The surface this binder covers is a mostly helical face of a MerR family transcriptional regulator from Bacillales, where hydrophobic side chains lie among charged and polar ones. The binder is an 83-residue miniprotein that meets this face with its first two helices and a loop.

Target sequence: MNNYKIEEVSKECGLTKRTIRYYEELGLLFPPERSEGGYRLYSDKHIERLKQITNARDVLGVSLQEIQEFVTMSEEFMSMRQGIRETEDRAAKLKKIEDLEENIIKQRQLINQKLEKLMDFRNHIDELNQRVQEAKTKYQS

Starting binder: SSSDDAKTAALSRLLMAAVQLFRQHARKNIRRLRETGSPVAARAVRQLLRHIRQIAPSLSPENRREAEEILRTLEREFREAMQ

Here is the predicted structure of the unmutated complex.
Amino acid sequence: MNNYKIEEVSKECGLTKRTIRYYEELGLLFPPERSEGGYRLYSDKHIERLKQITNARDVLGVSLQEIQEFVTMSEEFMSMRQGIRETEDRAAKLKKIEDLEENIIKQRQLINQKLEKLMDFRNHIDELNQRVQEAKTKYQS
Amino acid sequence: SSSDDAKTAALSRLLMAAVQLFRQHARKNIRRLRETGSPVAARAVRQLLRHIRQIAPSLSPENRREAEEILRTLEREFREAMQ
């Protein structure tokens, strides 16, 4: 149901109105419908998309640029799939399938590299904290 | 639209990949907890579970169900490791 003004969306998602409009400008958030008075009307799907973006940024620590790069690669994947369906020549079709495989490998590599770096850093901090706790125990007797 | 569907799928895929990685690290820390009783390992598991809980409602229905099952399994294993 398209039933939310930007103020309600801002409160529900914990985002400023400027940020919501910025996501629309970047193409990460699809445009809302307009009321007869001209103001933006957002739907539950808009709220879901905004929460997906916020989770990617806040929980995963990825930048907005990294989100766009990944989304762009995924859109290229879908376009390549369509091109394969429209290709009749077997050799040309196989070449396009190989390109599709390369695209998914790159997507997986980007995700894994970013996420593994974040987890490695966190594990390092946890290890340092453990050494601090062990030192405290040793000298608190 | 088809472009919106592609973006939705991409974001869900990214977030689900994170859930799978958080699961792997949670299991590693649950094993550390069982073996050593490390309070650091317990704190890491709590944080990783929190992250999965925060992400799950924003996933596609199929991925949400999978993430919720991952949560249930990890919560049980964590509870057992704390005993």
């Amino acid at each position: 149901m398209n039933n939310y003004k930007i103020e309600e969306v801002s409160k529900e998602c914990g985002l400023t109105k400027r940020t919501i409009r910025y996501y629309e400008e970047l193409g990460l958030l699809f445009p809302p419908e307009r009321s007869e008075g001209g103001y933006r009307l957002y739907s539950d799907k808009h709220i879901e998309r905004l929460k997906q973006i916020t989770n990617a940024r806040d929980v995963l620590g990825v930048s907005l640029q990294e989100i766009q790069e990944f989304v762009t690669m995924s859109e290229e994947f879908m376009s390549m799939r369509q091109g394969i369906r429209e290709t009749e020549d077997r050799a040309a079709k196989l070449k396009k399938i190989e390109d599709l495989e390369e695209n998914i490998i790159k997507q997986r590599q980007l995700i894994n590299q970013k996420l593994e770096k974040l987890m490695d850093f966190r594990n390092h901090i946890d290890e340092l904290n453990q050494r601090v706790q062990e030192a405290k125990t040793k000298y608190q007797s | 639209s088809s472009s919106d569907d592609a973006k939705t799928a991409a974001l869900s895929r990214l977030l689900m990949a994170a859930v799978q990685l958080f699961r792997q690290h949670a299991r590693k820390n649950i094993r550390r907890l069982r073996e050593t009783g490390s309070p650091v390992a317990a704190r890491a598991v709590r944080q990783l579970l929190r992250h999965i809980r925060q992400i799950a409602p924003s996933l596609s229905p199929e991925n949400r169900r999978e993430a919720e099952e991952i949560l249930r399994t990890l919560e049980r294993e964590f509870r057992e490791a704390m005993q």

Every structure and effect described here comes from a computer prediction of the interface, and none from measurement. Each mutant is built on the current lead, the best design so far, and compared with it. Replacements are always in the binder and come in pairs, so their separate effects are usually uncertain.

The first mutant combines A6V in helix 1 with A44S in helix 2. A6 only grazes target E75 and M78, and A44 just reaches target D126. With both replacements, predicted binding goes up, and this becomes the current lead. V6 rests against E75 and M78, S44 hydrogen-bonds to D126, and binder T8 gains a backbone hydrogen bond with target Q52. Each slightly larger side chain plausibly closes a small gap.

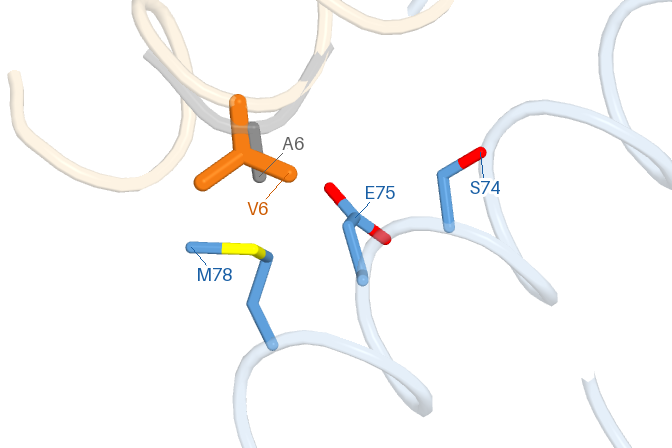
A6V, with the old side chain in gray, the new one in orange, and target S74, E75 and M78 in blue. Throughout, dashed lines are the polar contacts of just the one model drawn; the discussion ignores those that don't recur across predictions.

R13N and L21V both sit in helix 1, where R13 hydrogen-bonds to target S74 and L21 lies against target L115, E116 and M119. Following these replacements, the binder is expected to hold about as tightly as the current lead, which stays. N13 merely brushes target F70 and V21 keeps only L115, so the lost contacts seem dispensable.

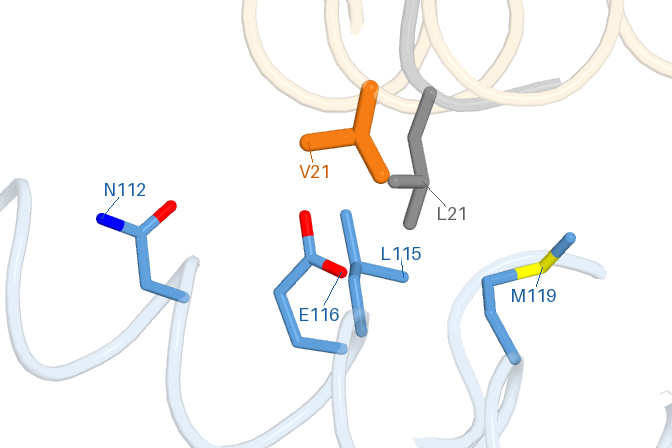
L21V beside target N112, L115, E116 and M119.

Next come T8Y in helix 1 and I55S in helix 2. T8 hydrogen-bonds with target R49 and Q52, while I55 leans on target N55 and V59. The predicted effect on binding is a large reduction, and the binder can no longer be placed reliably. Tyrosine may crowd the threonine's site, or serine may leave V59 uncovered.

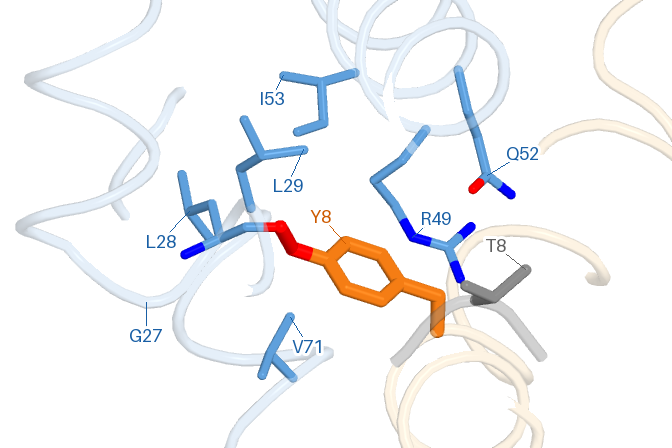
T8Y among target G27, L28, R49, Q52 and V71.

D4G and K7F alter the start of helix 1. D4 touches target F30 and makes a backbone hydrogen bond with target R49; K7 bonds to the backbone of target G27 and lies along target V71 and E75. Relative to the current lead, the pair greatly weakens the modelled association. G4 keeps only the R49 bond, and F7 meets target L28, R49 and V71, while binder V6, T8 and L11 lose contacts. A ring probably cannot stand in for lysine's polar tip, and glycine may loosen the helix.

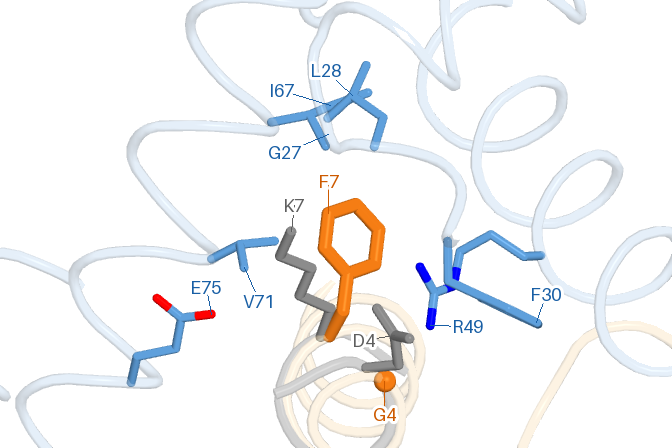
K7F and D4G with target G27, L28, F30, R49, V71 and E75.

In helix 2, R43S replaces an arginine that skims target N129, and H51F a histidine resting on target V59. If both are applied, predicted binding stays about flat, and the current lead is kept. S43 has no lasting contact, F51 still covers V59, and binder V40 picks up N129. Either ring apparently serves at position 51.

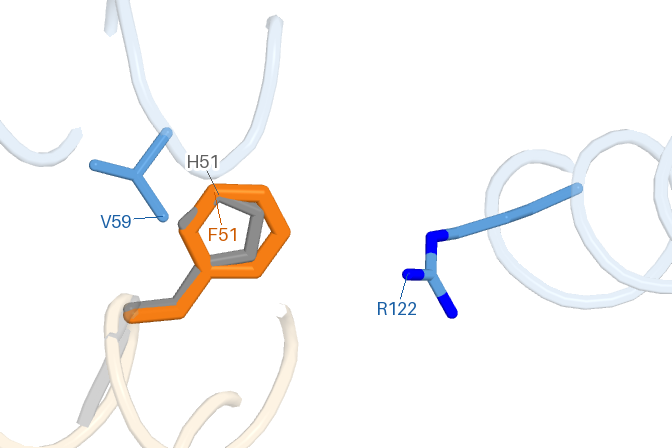
H51F next to target V59 and R122.

L15Y in helix 1 comes with V40H in helix 2. L15 nestles among target Q52, N55, A56 and L60, and V40 meets target D126 and Q130. After these replacements, the binder is predicted to bind far less tightly. No dependable arrangement emerges, so crowding by the larger, more polar rings is only an inference.

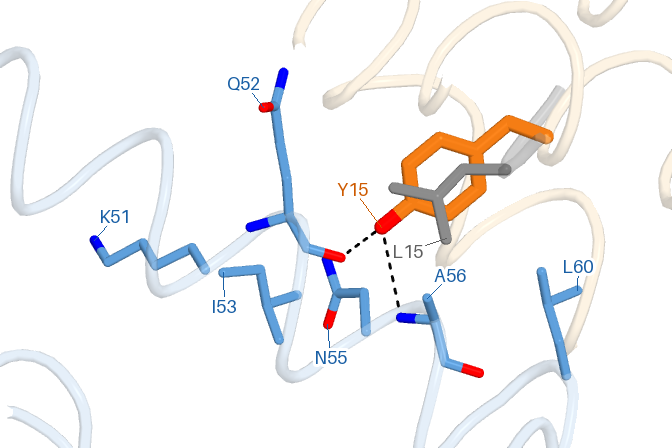
L15Y among target Q52, N55, A56 and L60.

A18E and N29K add charges to helix 1. A18 touches target L60, whereas N29 has no regular partner. The computed effect is a steep drop in binding, with the binder's position left uncertain. Burying a carboxylate beside leucine would be costly, which makes E18 the likelier cause, although K29 is not cleared.

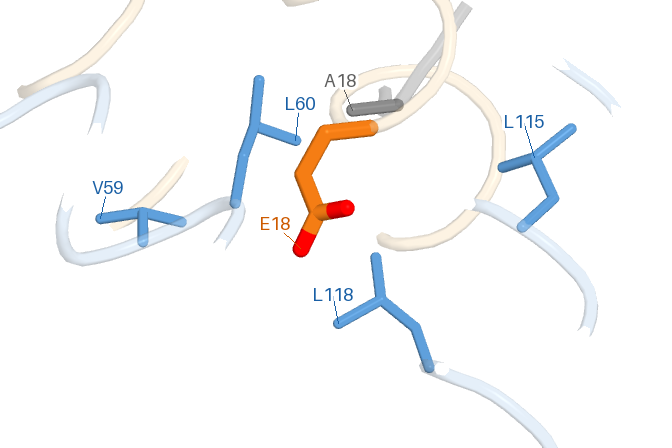
A18E with target V59, L60, L115 and L118.

Q20P changes a helix 1 residue with no lasting target contact. Its companion, S58T, is in the loop after helix 2, where S58 lies against target K51 and Q52 and hydrogen-bonds with Q52 and N55. Together they greatly strengthen the predicted association, and the mutant becomes the current lead. T58 keeps serine's contacts and P20 makes none; binder V40 gains target N129, while binder L11 loses target V71. These contacts do not explain so large a gain. Threonine's methyl group may steady the loop, or proline may reshape helix 1.

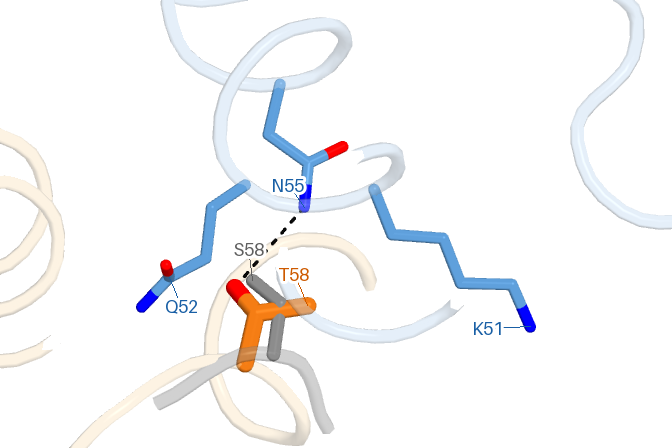
S58T beside target K51, Q52 and N55.

A10G and F22W are both in helix 1, with A10 against target F70 and V71, and F22 against target V59 and M119. If they are applied, predicted binding goes down. G10 only grazes target F70 and S74. W22 adds target L60, but binder H25 and Q54 lose hydrogen bonds with target N123 and N55, respectively. Glycine may leave a gap, and tryptophan may push its neighbours out of position.

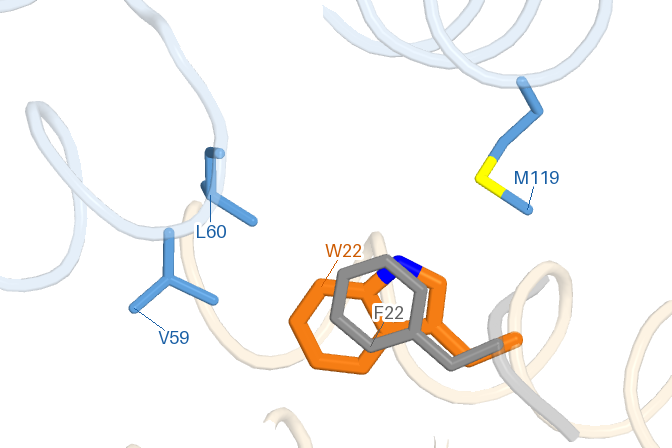
F22W with target V59, L60 and M119.

The next mutant carries D4F and K7R. D4 contacts target F30 and R49, while K7 bonds to target G27, touches V71 and forms a salt bridge with E75. This binder is expected to bind much less tightly. F4 meets target F30 and K45 but loses the R49 bond. R7 retains lysine's contacts yet comes close to target R49, so repulsion between like charges may contribute.

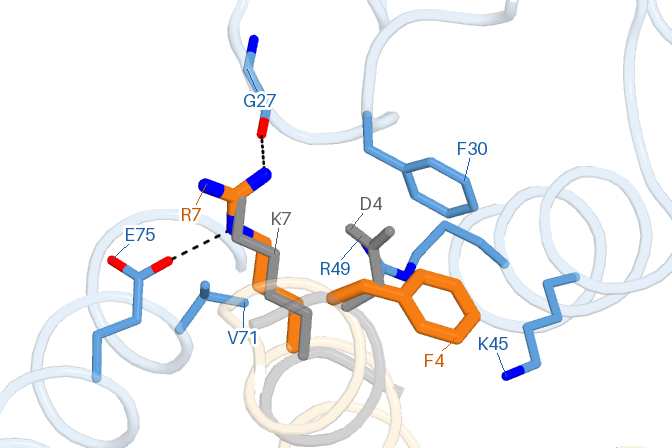
K7R and D4F with target G27, F30, K45, R49 and E75.

V40H and I55H put histidines into helix 2, where V40 touches target D126, N129 and Q130, and I55 covers target N55 and V59. The effect is a large reduction in predicted binding, and no trustworthy complex forms. Both positions have now changed in two badly scoring mutants, which suggests a preference for aliphatic side chains without isolating either site.

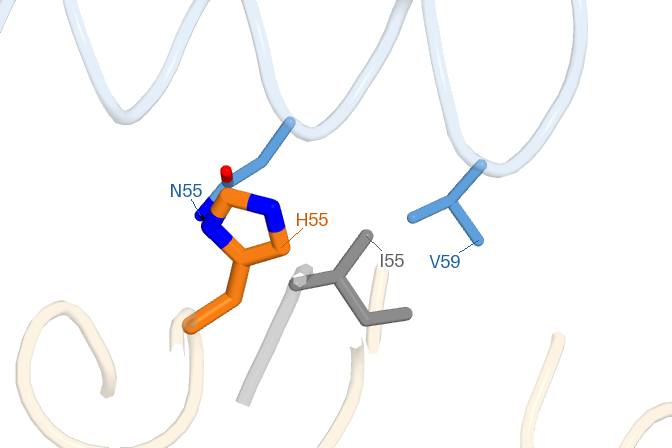
I55H beside target N55 and V59.

A18Q is paired with T58H. In the current lead, A18 touches target L115, and T58 engages target K51, Q52 and N55. The replacements sharply weaken the modelled association and leave the binder without a reliable placement. Glutamine, like glutamate, may be too long and polar for position 18, and histidine may not fit the loop's site.

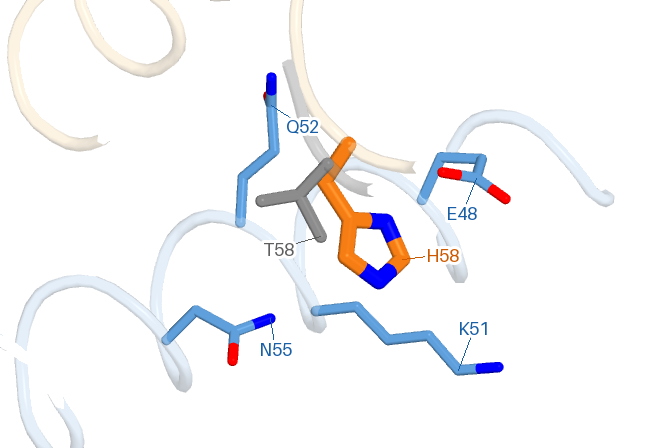
T58H with target E48, K51, Q52 and N55.

In helix 1, F22L removes the ring lying on target V59 and M119, and K28S shortens a lysine with no stable partner. With both applied, predicted binding falls. L22 scarcely reaches V59, and S28 stays free. Binder L15 also loses target L60, and binder S44 its bond to target D126. Leucine seems too small to span phenylalanine's patch.

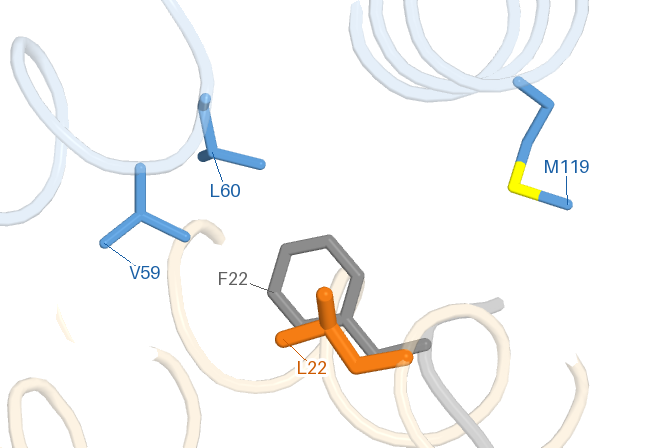
F22L with target V59, L60 and M119.

A10W and R32L lie far apart on helix 1. A10 sits against target F70 and V71, and R32 hydrogen-bonds to target Q130. Following these replacements, the binder is predicted to hold far less tightly. W10 contacts target I67 and F70, L32 just brushes target N129, and binder V6, T8 and R13 lose contacts. Tryptophan may wedge the helix away, though the missing Q130 bond could also matter.

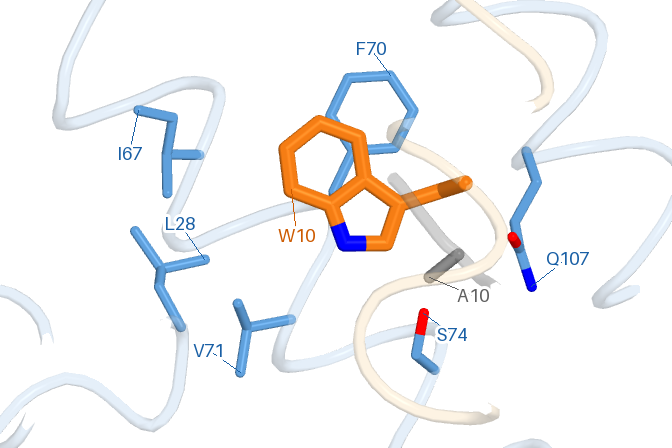
A10W among target I67, F70, V71 and S74.

K7I and T8D change neighbours in helix 1: K7 engages target G27, V71 and E75, and T8 bonds with target R49 and Q52. Judged against the current lead, the computed effect is reduced binding. I7 lies on R49 and V71, and D8 bonds only to Q52. Binder D4 gains a salt bridge with R49, apparently too little to repay the lost polar contacts.

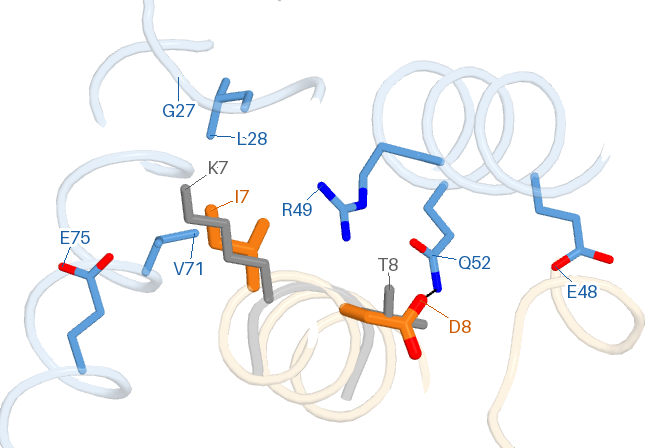
K7I and T8D with target G27, R49, Q52, V71 and E75.

H51R accompanies T58L. H51 rests on target V59 and hydrogen-bonds to target R122, while T58 holds the loop against target K51, Q52 and N55. The pair greatly weakens the predicted association, and the new contacts cannot be read with confidence. Arginine may be repelled by R122, and leucine has no hydroxyl to offer N55.

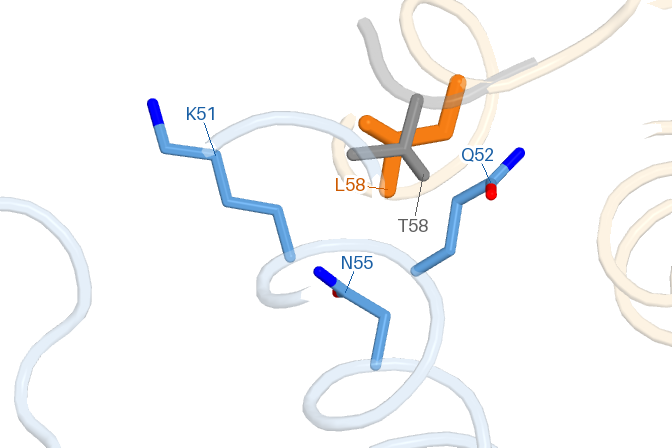
T58L beside target K51, Q52 and N55.

L15Q replaces the leucine set among target Q52, N55, A56 and L60, and S38D a serine in the loop before helix 2 that skims target Q130. If both are made, predicted binding drops steeply. Q15 hydrogen-bonds to N55 and the Q52 backbone but leaves A56 and L60. D38 hardly reaches target N129, and binder S44 loses its bond to target D126. The new hydrogen bonds probably cannot make up for lost hydrophobic burial.

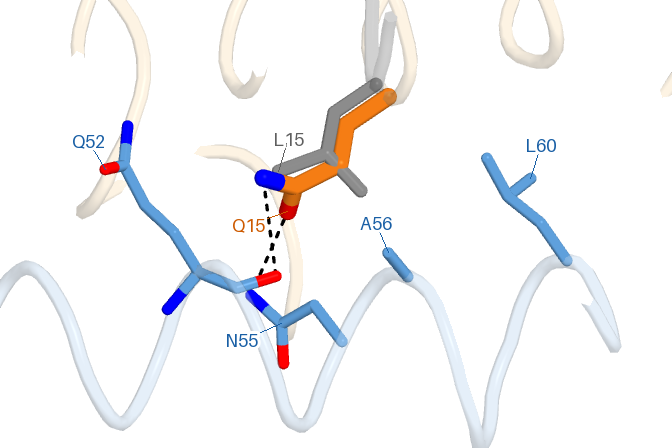
L15Q among target Q52, N55, A56 and L60.

D4F returns, now with L14I in helix 1. D4 contacts target F30 and R49, and L14 fits against target L60, F70 and I111. This mutant is expected to bind less tightly. F4 keeps both contacts, but I14 loses L60, and binder K7 loses its bond to target G27 and its close fit against E75. Isoleucine's different branching may shorten its reach, or F4 may disturb K7.

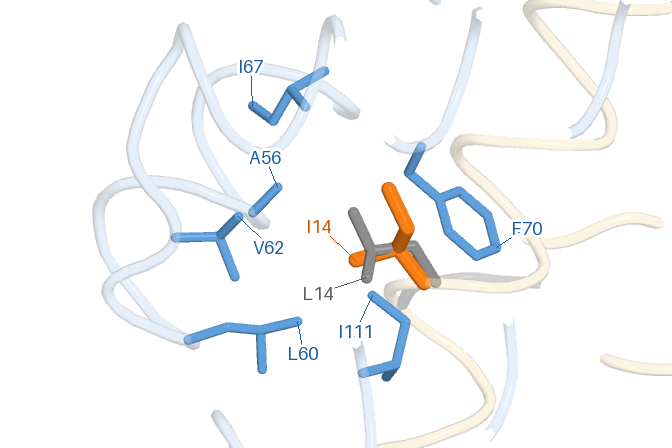
L14I with target L60, V62, I67, F70 and I111.

F22V in helix 1 is combined with Q47Y in helix 2. F22 spans target V59 and M119, and Q47 hydrogen-bonds to target R122. The predicted effect is a large loss of binding. V22 only grazes M119, Y47 lies against R122 without the hydrogen bond, and binder S44 no longer bonds to target D126. As with leucine, a smaller residue at position 22 probably leaves the patch underfilled.

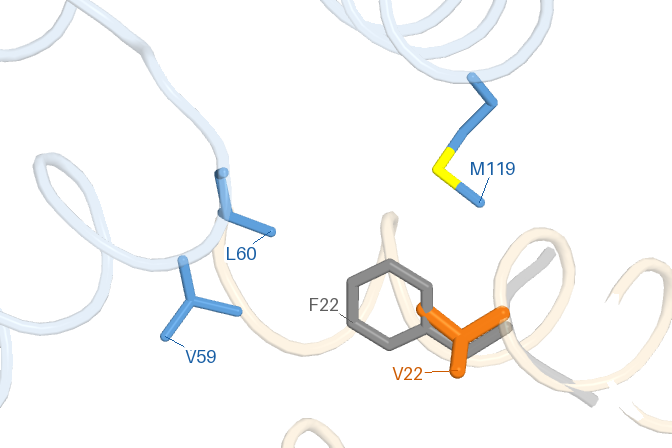
F22V with target V59, L60 and M119.

The best design overall carries A6V, Q20P, A44S and S58T. Its modelled interface is confident, and it is predicted to bind far better than the starting binder.

Final binder: SSSDDVKTAALSRLLMAAVPLFRQHARKNIRRLRETGSPVAARSVRQLLRHIRQIAPTLSPENRREAEEILRTLEREFREAMQ

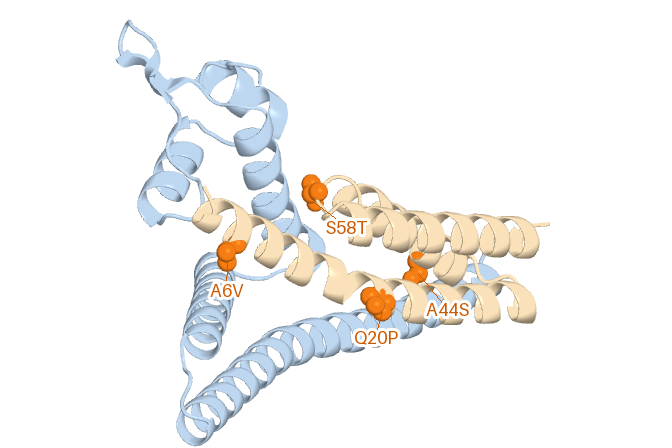
The final complex, with the target in pale blue, the binder in pale orange, and side chains that differ from the start as orange spheres.

For this target, the predictions favor a closely fitted hydrophobic centre. Binder L14 and L15 cover target A56, L60, F70 and I111, while binder F22 and I55 cover target V59, with F22 extending to M119. Alanine appears to suit binder positions 10 and 18, and phenylalanine position 22, where mutants with larger and smaller residues all fare worse. Binder positions 13, 21, 43 and 51 tolerate at least some change.

Around that centre, the predictions favor well-placed polar groups: binder K7 for target G27 and E75, binder T8 for target R49 and Q52, and a small hydroxyl-bearing residue at binder position 58 for target Q52 and N55. Binder V6 with S44, and P20 with T58, are favored as pairs. Since the losses also come in pairs, the cautions are inferences: avoid bulk at binder positions 8, 10, 18 and 58, polar replacements in the hydrophobic centre, and arginine close to target R49 or R122.